# A nanobody against a Ferroplasmaceae nucleotidyltransferase domain protein

The starting design is a nanobody that sits somewhat side-on against its target, a polymerase beta nucleotidyltransferase domain-containing protein from Ferroplasmaceae, using framework residues as well as its CDR loops. All structures and effects on binding described here come from computational prediction, and none has been measured. Residues are numbered sequentially along each chain, without an antibody numbering scheme.

Target sequence: MSSTINYIKKLDKQNKIKFIVNYGSYANGTFHNGSDIDLCIYYDGNQDERNKFRLNVLSEINDIFDVHIFQDLPLYIRFSVLKGKILYYKDKDIYDIFRKTIEEFEDYKRGYYDYINLEKIQ

Starting nanobody: QLQLVESGGGLVQAGGSMRLSCAASGTFRSYVMGWHRQAPGKQRELVARIFDGGTLYDDSVKGRFTISRDNTKNTVYLQMNSLKVEDTAVYYCAAIGGFRGGGGEAYVYWGQGTQVTVSS

Predicted starting complex, target first:
């Protein structure tokens, strides 16, 4: 694990990674022989830069790893990433990213509860 | 080298309450602090996490458990209410990383654990 994380950081020539989290297989209970190890990377670039970086990382590391970019994941997956194993973070920006994701998720849940309550009234 | 020492575990009846403490040997404000637990025959799982500006809970404990910290005492707490038999586990305090500037790797420091047993 740590050698792979160090290699990914070497691929980050512009130092744009904010964090790397291991999530998925352990948390969802689907881990088995041949399962991917899910890595989530927050990469501080535009959509094209994020996609190019993701593909570059996938081409350079062991096939047992699957790599996703945090900003490109659905909200419910981004929230589950916050519960994962933090393998690396660059600086205090991780706290702001986590806080904003939690706030967004709580706002989503509040809207869903309001919708359900309106259906029950009708 | 951060050392973590848990305390406050023991035997409690279902529906009861318990407060765990984790004392750190030094300043931990730059760490992501957390509580994990390991039930017999299971893997260690996240219970709660506290960081600058926020908290996070596993769905199984949300609304029942509260993580907090006192930076002046270098202590993290886990208040556990409405305890269930399935909360029985060894509870571990964890400190993740420290800010090193410019791309340091996160370290994880673990306490020795404290047993929590919930009887029906």
């Amino acid at each position: 694990m740590s050698s792979t994380i160090n290699y990914i950081k070497k691929l980050d020539k512009q130092n744009k990674i904010k964090f790397i989290v291991n999530y998925g297989s352990y948390a969802n209970g689907t881990f088995h022989n041949g399962s991917d190890i899910d890595l989530c990377i927050y990469y501080d670039g535009n959509q094209d830069e994020r996609n190019k970086f993701r593909l570059n990382v996938l081409s350079e590391i062991n096939d047992i790893f699957d790599v996703h970019i945090f900003q490109d994941l659905p909200l419910y997956i981004r929230f589950s990433v916050l519960k994962g194993k933090i393998l690396y973070y660059k600086d205090k920006d991780i706290y702001d990213i986590f806080r904003k994701t939690i706030e967004e998720f709580e706002d989503y849940k509040r809207g869903y509860y309001d919708y359900i309550n309106l259906e029950k009234i009708q | 080298q951060l050392q973590l020492v848990e305390s406050g575990g023991g035997l409690v009846q279902a529906g009861g309450s318990m407060r765990l403490s984790c004392a750190a040997s030094g300043t931990f404000r730059s760490y992501v602090m957390g509580w994990h637990r390991q039930a017999p025959g299971k893997q260690r799982e996240l219970v709660a996490r506290i960081f600058d500006g926020g908290t996070l809970y596993d769905d199984s404990v949300k609304g029942r458990f509260t993580i907090s910290r006192d930076n002046t005492k270098n202590t993290v707490y886990l208040q556990m209410n409405s305890l269930k038999v399935e909360d029985t586990a060894v509870y571990y305090c964890a400190a993740i990383g420290g800010f090193r500037g410019g791309g340091g790797e996160a370290y994880v420091y673990w306490g020795q654990g404290t047993q929590v047993t919930v009887s029906s």

CDR2 covers a largely hydrophobic patch on the target's helices. Binder F51 lies against target Y95 and F98, and binder L56 rests among target F79, L82, K83 and I102. Target Y95 also touches binder D52 and makes a backbone hydrogen bond with S30 in CDR1. Binder R49 hydrogen bonds to the backbone of target L82 and G84 and leans on I86.

In the framework, L46 contacts target K83, D59 forms a salt bridge with the same lysine, and K62 pairs with target E106, although it also lies near the like charge of K109. From CDR3, F99 rests on the target's loop residues K90 and D91. Each mutant is made from, and compared with, the best design so far, called the baseline.

## 1. L56G

The CDR2 mutation L56G scores far below the starting design. The leucine fills the space among target F79, L82, K83 and I102, and with glycine there the nanobody cannot be placed with confidence. Removing the side chain probably leaves this hydrophobic patch uncovered, so leucine stays.

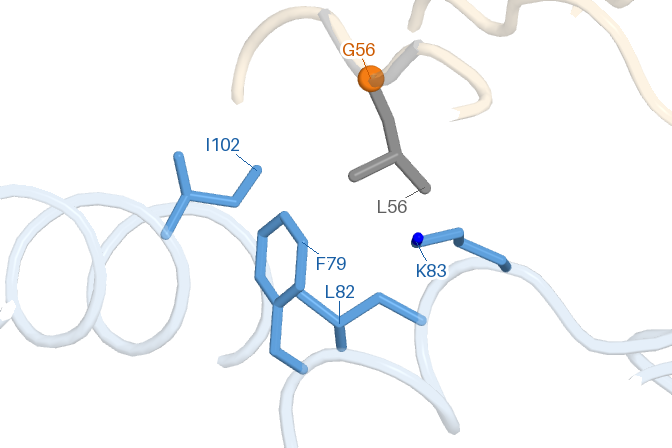
L56G laid onto the earlier pose, with the old side chain in gray, the new residue in orange and target F79, L82, K83 and I102 in blue. Only one of the repeated predictions is pictured each time, with dashes for its possible hydrogen bonds; the discussion ignores those that don't recur across predictions.

## 2. Y107Q

Y107Q, in CDR3, is predicted to bind better and becomes the baseline. Neither tyrosine nor glutamine makes a lasting contact with the target, but the neighboring binder A106 gains a backbone-to-backbone hydrogen bond with target L87. The benefit therefore looks indirect, with glutamine perhaps letting the loop settle along the target's strand.

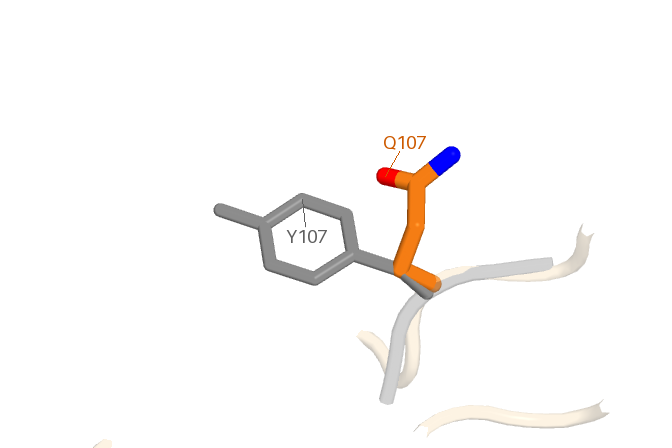
Y107Q, with no target residue near enough to be drawn.

## 3. G98P/F99I/R100S

With G98P/F99I/R100S in CDR3, predicted binding is much stronger, and all three mutations are carried forward. Beforehand, binder G98 only grazes target Y89, binder F99 lies on target D91, and binder R100 has no consistent partner. Afterward, all three engage target Y89: P98 through a backbone hydrogen bond, I99 by packing, and S100 through both backbone and side-chain hydrogen bonds. I99 also reaches target Y95.

Elsewhere, binder Q43 and F51 pick up target G29 and R99, respectively, and the salt bridge to target K83 passes from binder D59 to D58. Proline may stiffen the loop, and the tyrosines should suit a hydrophobic side chain better than an aspartate does, but the gain cannot be assigned to any one mutation.

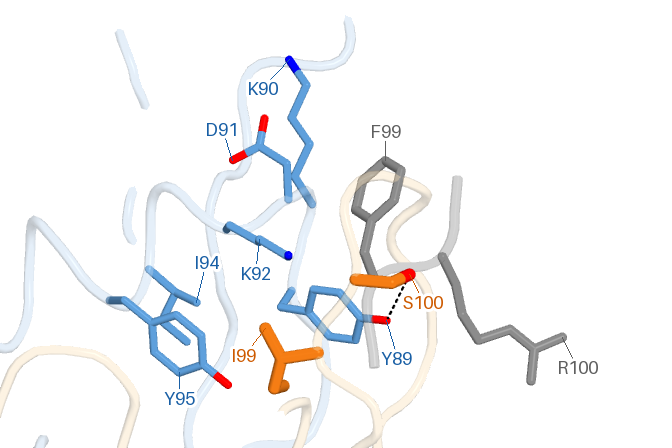
F99I and R100S beside target Y89, K90, D91, K92, I94 and Y95.

## 4. S30Y/G53Q/G104M

S30Y/G53Q/G104M, which enlarges a small residue in each CDR, is predicted to be very damaging. In the baseline, binder S30 makes a backbone hydrogen bond with target Y95, binder G53 brushes target R99, and binder G104 pairs its backbone with that of target Y89. The mutant has no reliable pose. Crowding is plausible, though this mutant cannot say where.

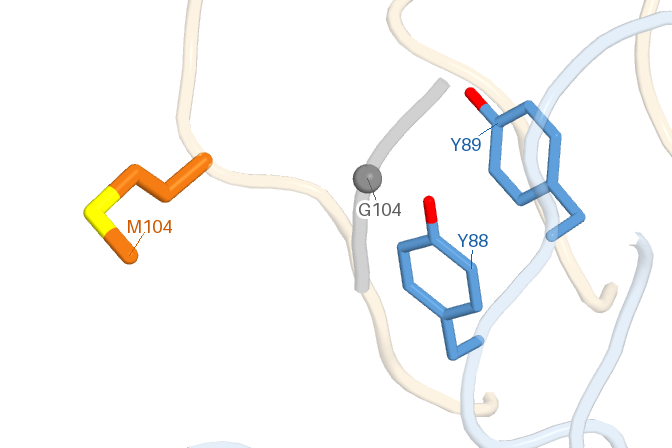
G104M laid onto the earlier pose, beside target Y88 and Y89.

## 5. V32I

V32I, in CDR1, is predicted to be tolerated, scoring about level with the baseline, which keeps valine. Both branched side chains pack against target Y95. Binder I99 and A106 gain some packing, while binder F51 leaves target R99, and the salt bridges from binder D58 and D59 to target K83 and K109 disappear. These changes may roughly cancel.

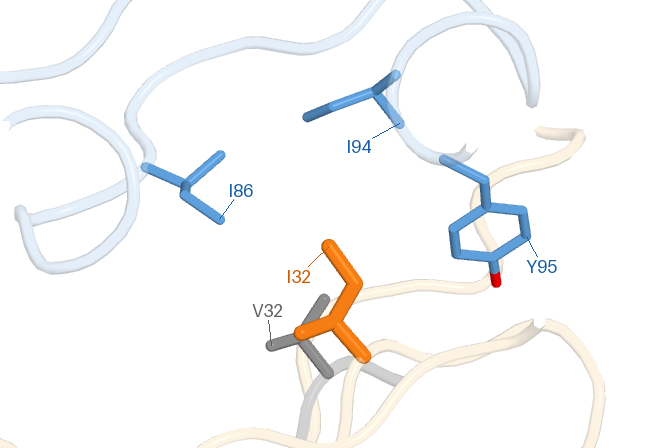
V32I beside target I86, I94 and Y95.

## 6. V108T

The CDR3 mutant V108T scores above the baseline and replaces it. Valine packs against target K85, whereas threonine, similar in shape but more polar, holds no steady contact with the target. The contacts do not explain the improvement.

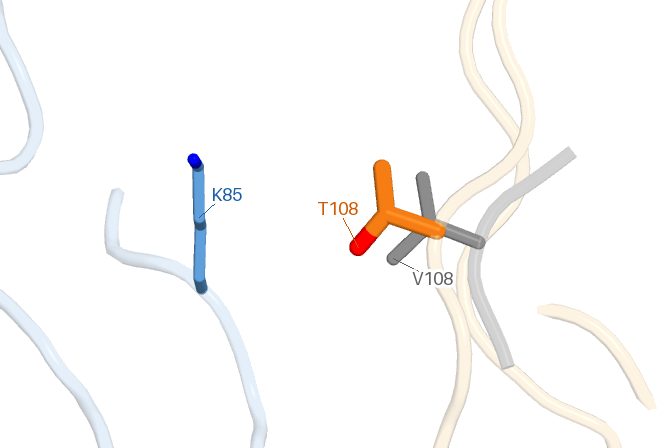
V108T beside target K85.

## 7. A106W

A106W, also in CDR3, is predicted to bind far worse. Alanine tucks against target I86 while its backbone bonds to that of L87. Tryptophan instead spreads over target L87, Y88 and Y89 without that bond, and the nanobody shifts. Binder S30 and E105 find new hydrogen bonds, but the salt bridges of binder D58 and D59 are lost, as is the bond from P98 to target Y89. The indole seems too large to let the backbones meet.

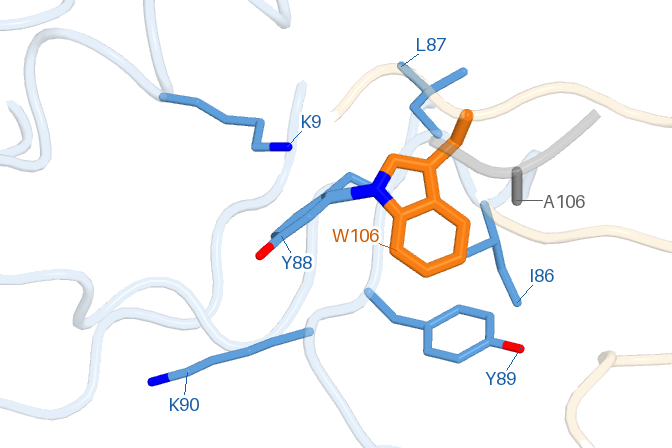
A106W among target K9, I86, L87, Y88, Y89 and K90.

## 8. I99Y

Predicted binding is much weaker with I99Y. The CDR3 isoleucine fits against target Y89 and Y95, while tyrosine ends up on target Y88 in an altered pose. Binder V32 moves from target Y95 to I86, and the salt bridges of binder D58 and D59 break. The site probably prefers a compact aliphatic group to a long aromatic one.

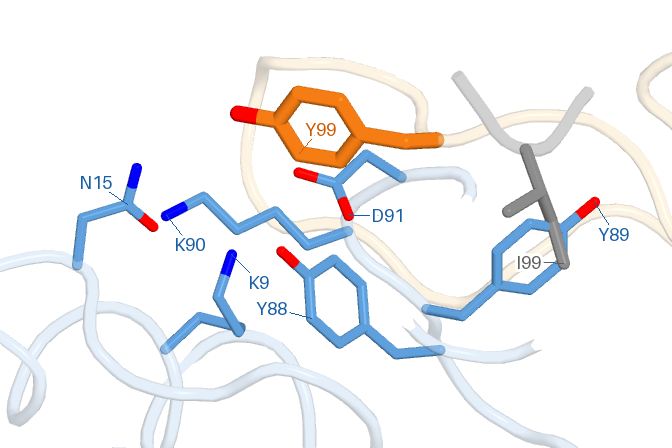
I99Y with the old binder laid onto the new pose, near target residues including Y88, Y89, K90 and D91.

## 9. G104V

G104V, in CDR3, scores far below the baseline. Glycine makes a main-chain hydrogen bond with target Y89, whereas valine only skims target I5 and L87. Binder S100 also loses its bonds to target Y89, and binder V32 comes off target Y95. A branched side chain may be incompatible with the shape the loop takes here.

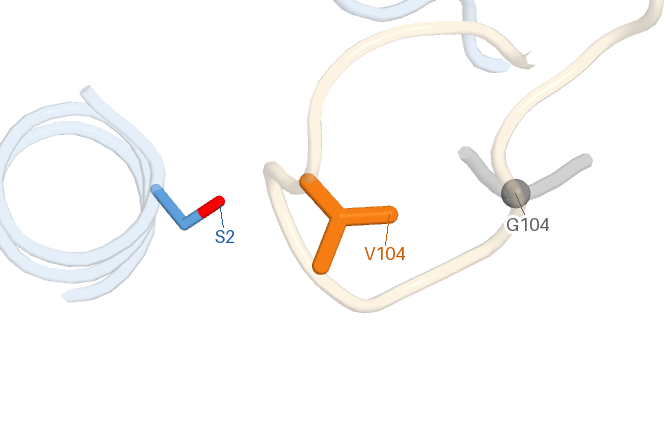
G104V with the old binder laid onto the new pose, near target S2.

## 10. G104S

G104S puts a smaller side chain at the same position and is predicted to be very damaging too. Serine keeps the backbone bond to target Y89 and even packs against that residue. However, binder S100 loses its side-chain bond to Y89, and binder V32 again leaves target Y95. Even a small addition appears to disturb the surrounding contacts.

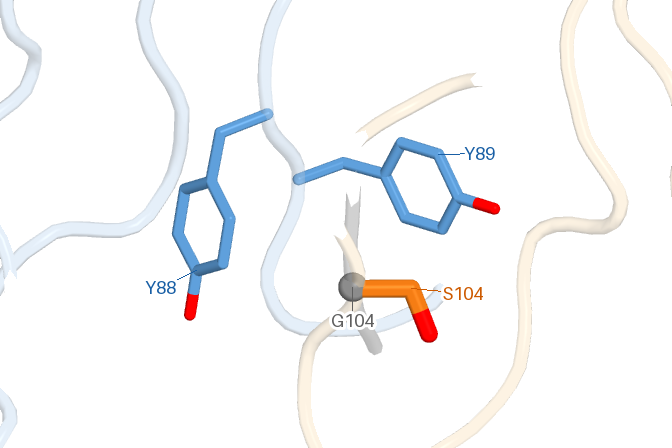
G104S beside target Y88 and Y89.

## 11. S100F/G104S/A106P

The CDR3 mutant S100F/G104S/A106P is predicted to bind far worse. The original residues hydrogen bond to target Y89 and L87, and no trustworthy pose emerges without them. Phenylalanine lacks serine's hydroxyl, and proline has no backbone NH to offer a strand. G104S scores poorly by itself, so the cost of the other two is uncertain.

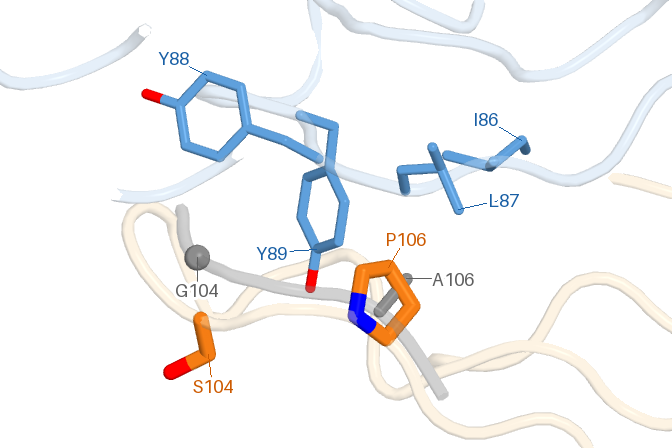
A106P and G104S beside target I86, L87, Y88 and Y89.

## 12. V32R

V32R makes predicted binding much weaker. The CDR1 valine sits against target Y95, and with arginine the binding mode becomes uncertain. Since isoleucine is tolerated, the likely problem is fitting a long, charged side chain into a hydrophobic site.

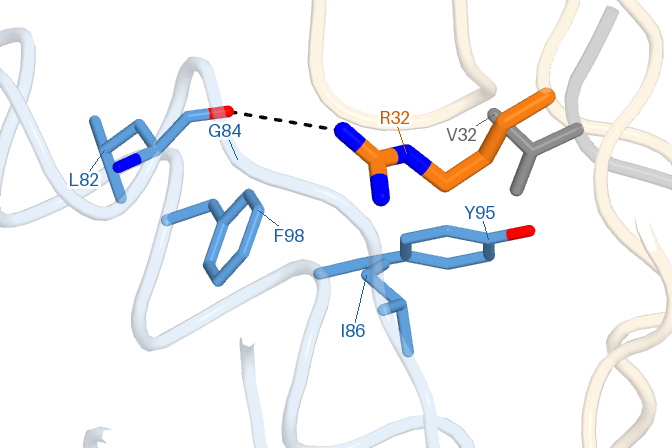
V32R among target L82, G84, I86, Y95 and F98.

## 13. G104M

G104M, now on its own, scores far below the baseline. Methionine retains the backbone bond to target Y89, but binder S100 loses its own backbone bond there, binder V32 leaves target Y95, and binder D59 parts from target K109. Branched, small polar and flexible side chains all fare badly, which suggests that the loop needs glycine's small size or backbone freedom.

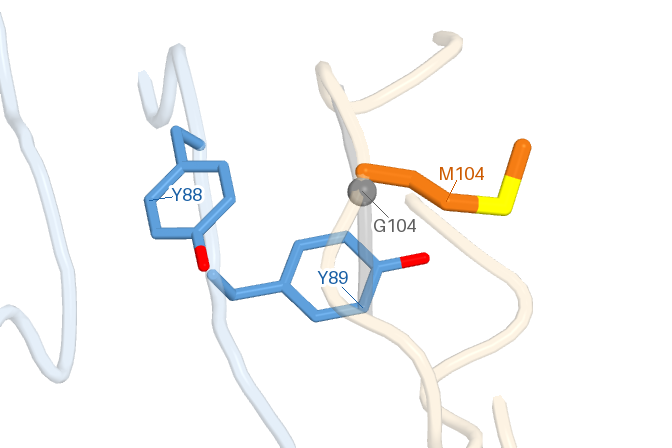
G104M beside target Y88 and Y89.

## 14. I99L/S100R/G104S

Together, the CDR3 mutations I99L/S100R/G104S are predicted to be very damaging. Binder L99 packs on target Y89 and gains a backbone bond to it, but no longer reaches Y95. Binder R100 keeps only the backbone bond to Y89, binder S104 makes just glancing contact with target Y88 and Y89, and binder A106 comes away from target I86. G104S could account for the drop, so this says little about leucine or arginine alone.

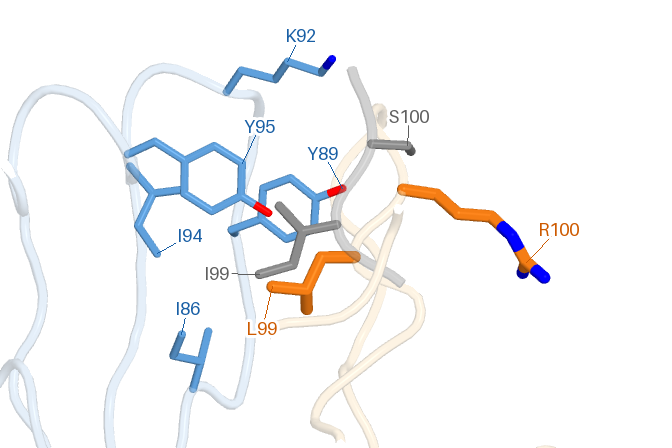
I99L and R100's substitution for serine, S100R, beside target I86, Y89, K92, I94 and Y95.

## 15. V32L/D52S/G101Y

V32L/D52S/G101Y, spread across the three CDRs, is predicted to bind far worse. Leucine only brushes target I86 and Y95, in place of valine's packing on Y95. Binder S52 still touches Y95 but lacks the aspartate's backbone hydrogen bond with target R99. Binder Y101 gives up glycine's light contact with target K90, D91 and K92, and the adjacent S100 loses its bonds to target Y89. Any of these losses could contribute.

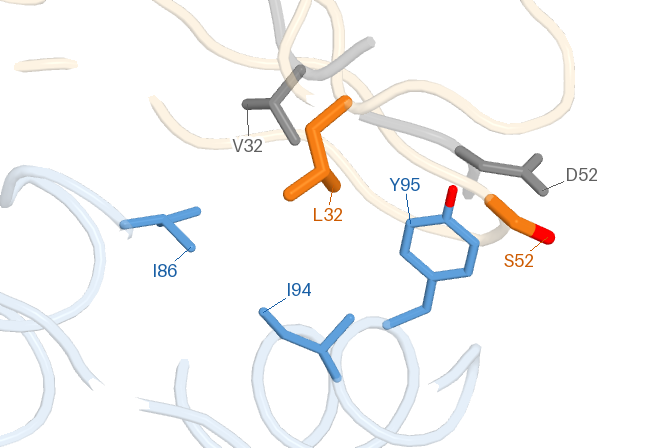
V32L and D52S beside target I86, I94 and Y95.

## 16. G101Q

G101Q, in CDR3, leaves predicted binding about the same, and the baseline keeps glycine. Both residues merely graze target K90, D91 and K92. Unlike binder position 104, this one appears to have room for a side chain, although glutamine finds nothing extra to hold.

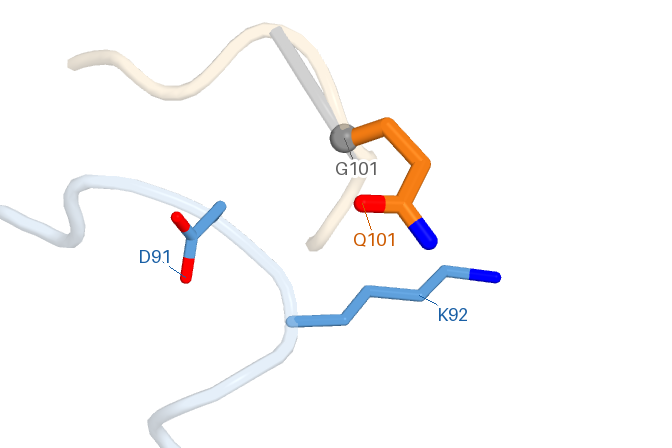
G101Q beside target D91 and K92.

## 17. F51K

The CDR2 mutation F51K scores far below the baseline. Phenylalanine nests against target Y95, F98 and I102, and the lysine mutant has no well-defined placement. It presumably pays both for losing the aromatic packing and for bringing a charge into a nonpolar patch.

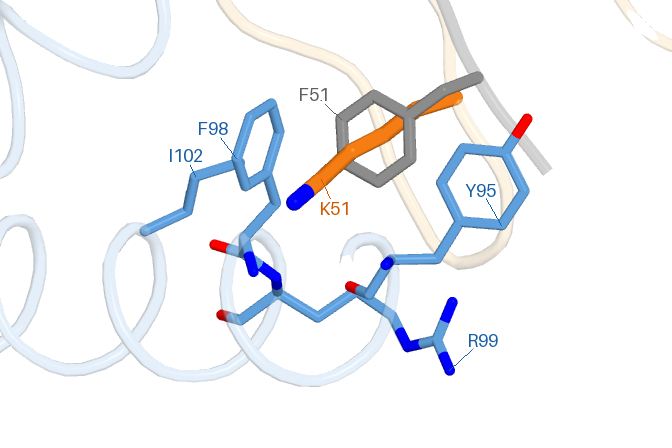
F51K laid onto the earlier pose, among target Y95, F98, R99 and I102.

## 18. S30W/L56F/G102E

With S30W/L56F/G102E, one mutation in each CDR, predicted binding is much weaker. Binder S30 and G102 only lightly touch target Y95 and K90, respectively, while binder L56 packs against target F79, L82 and I102. The mutant cannot be positioned reliably. Phenylalanine may overfill the leucine's site, but the tryptophan or glutamate could also be responsible.

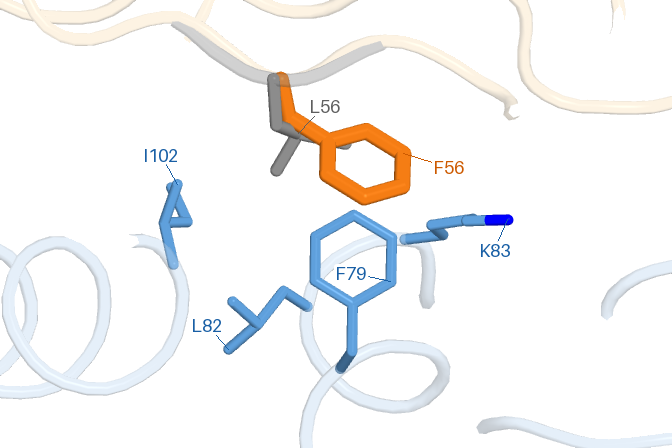
L56F laid onto the earlier pose, among target F79, L82, K83 and I102.

## The final design and what the target wants

The best design carries G98P/F99I/R100S/Y107Q/V108T, all in CDR3. It is predicted to bind far better than the start, with a confidently modeled interface.

Final nanobody: QLQLVESGGGLVQAGGSMRLSCAASGTFRSYVMGWHRQAPGKQRELVARIFDGGTLYDDSVKGRFTISRDNTKNTVYLQMNSLKVEDTAVYYCAAIGPISGGGGEAQTYWGQGTQVTVSS

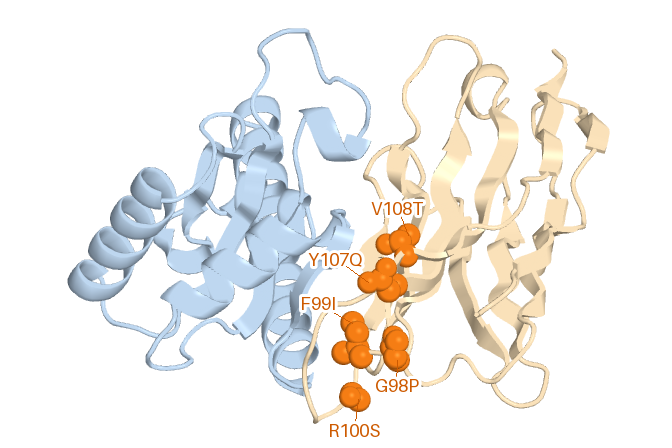
The whole final complex, with the target in pale blue, the binder in pale orange and the side chains that differ from the start as orange spheres.

On the target's helices, the predictions favor well-fitted hydrophobic side chains: binder F51 against target Y95, F98 and I102, binder L56 against target F79, L82 and I102, and valine or isoleucine at binder position 32 against target Y95. Around them, binder R49 bonds to the target backbone from L82 to G84, and binder D58, D59 and K62 pair with target K83, K109 and E106, respectively, although no mutant tests these polar residues directly.

Along the target's strand and loop from I86 to K90, the predictions favor a CDR3 that lies close enough for backbone hydrogen bonds. That means the binder's P98, I99 and S100 combination around target Y89, glycine at binder position 104, and a small residue such as alanine at 106. The polar Q107 and T108 are favored in the binder despite making no steady contact, and position 101 accepts glutamine.

The predictions argue against removing the side chain of binder L56, placing a positive charge at 32 or 51, putting a bulky aromatic at 99 or 106, or replacing G104. Against this target, a new side-chain contact appears to be worth little if it disturbs the hydrogen bonds that hold CDR3 along the strand.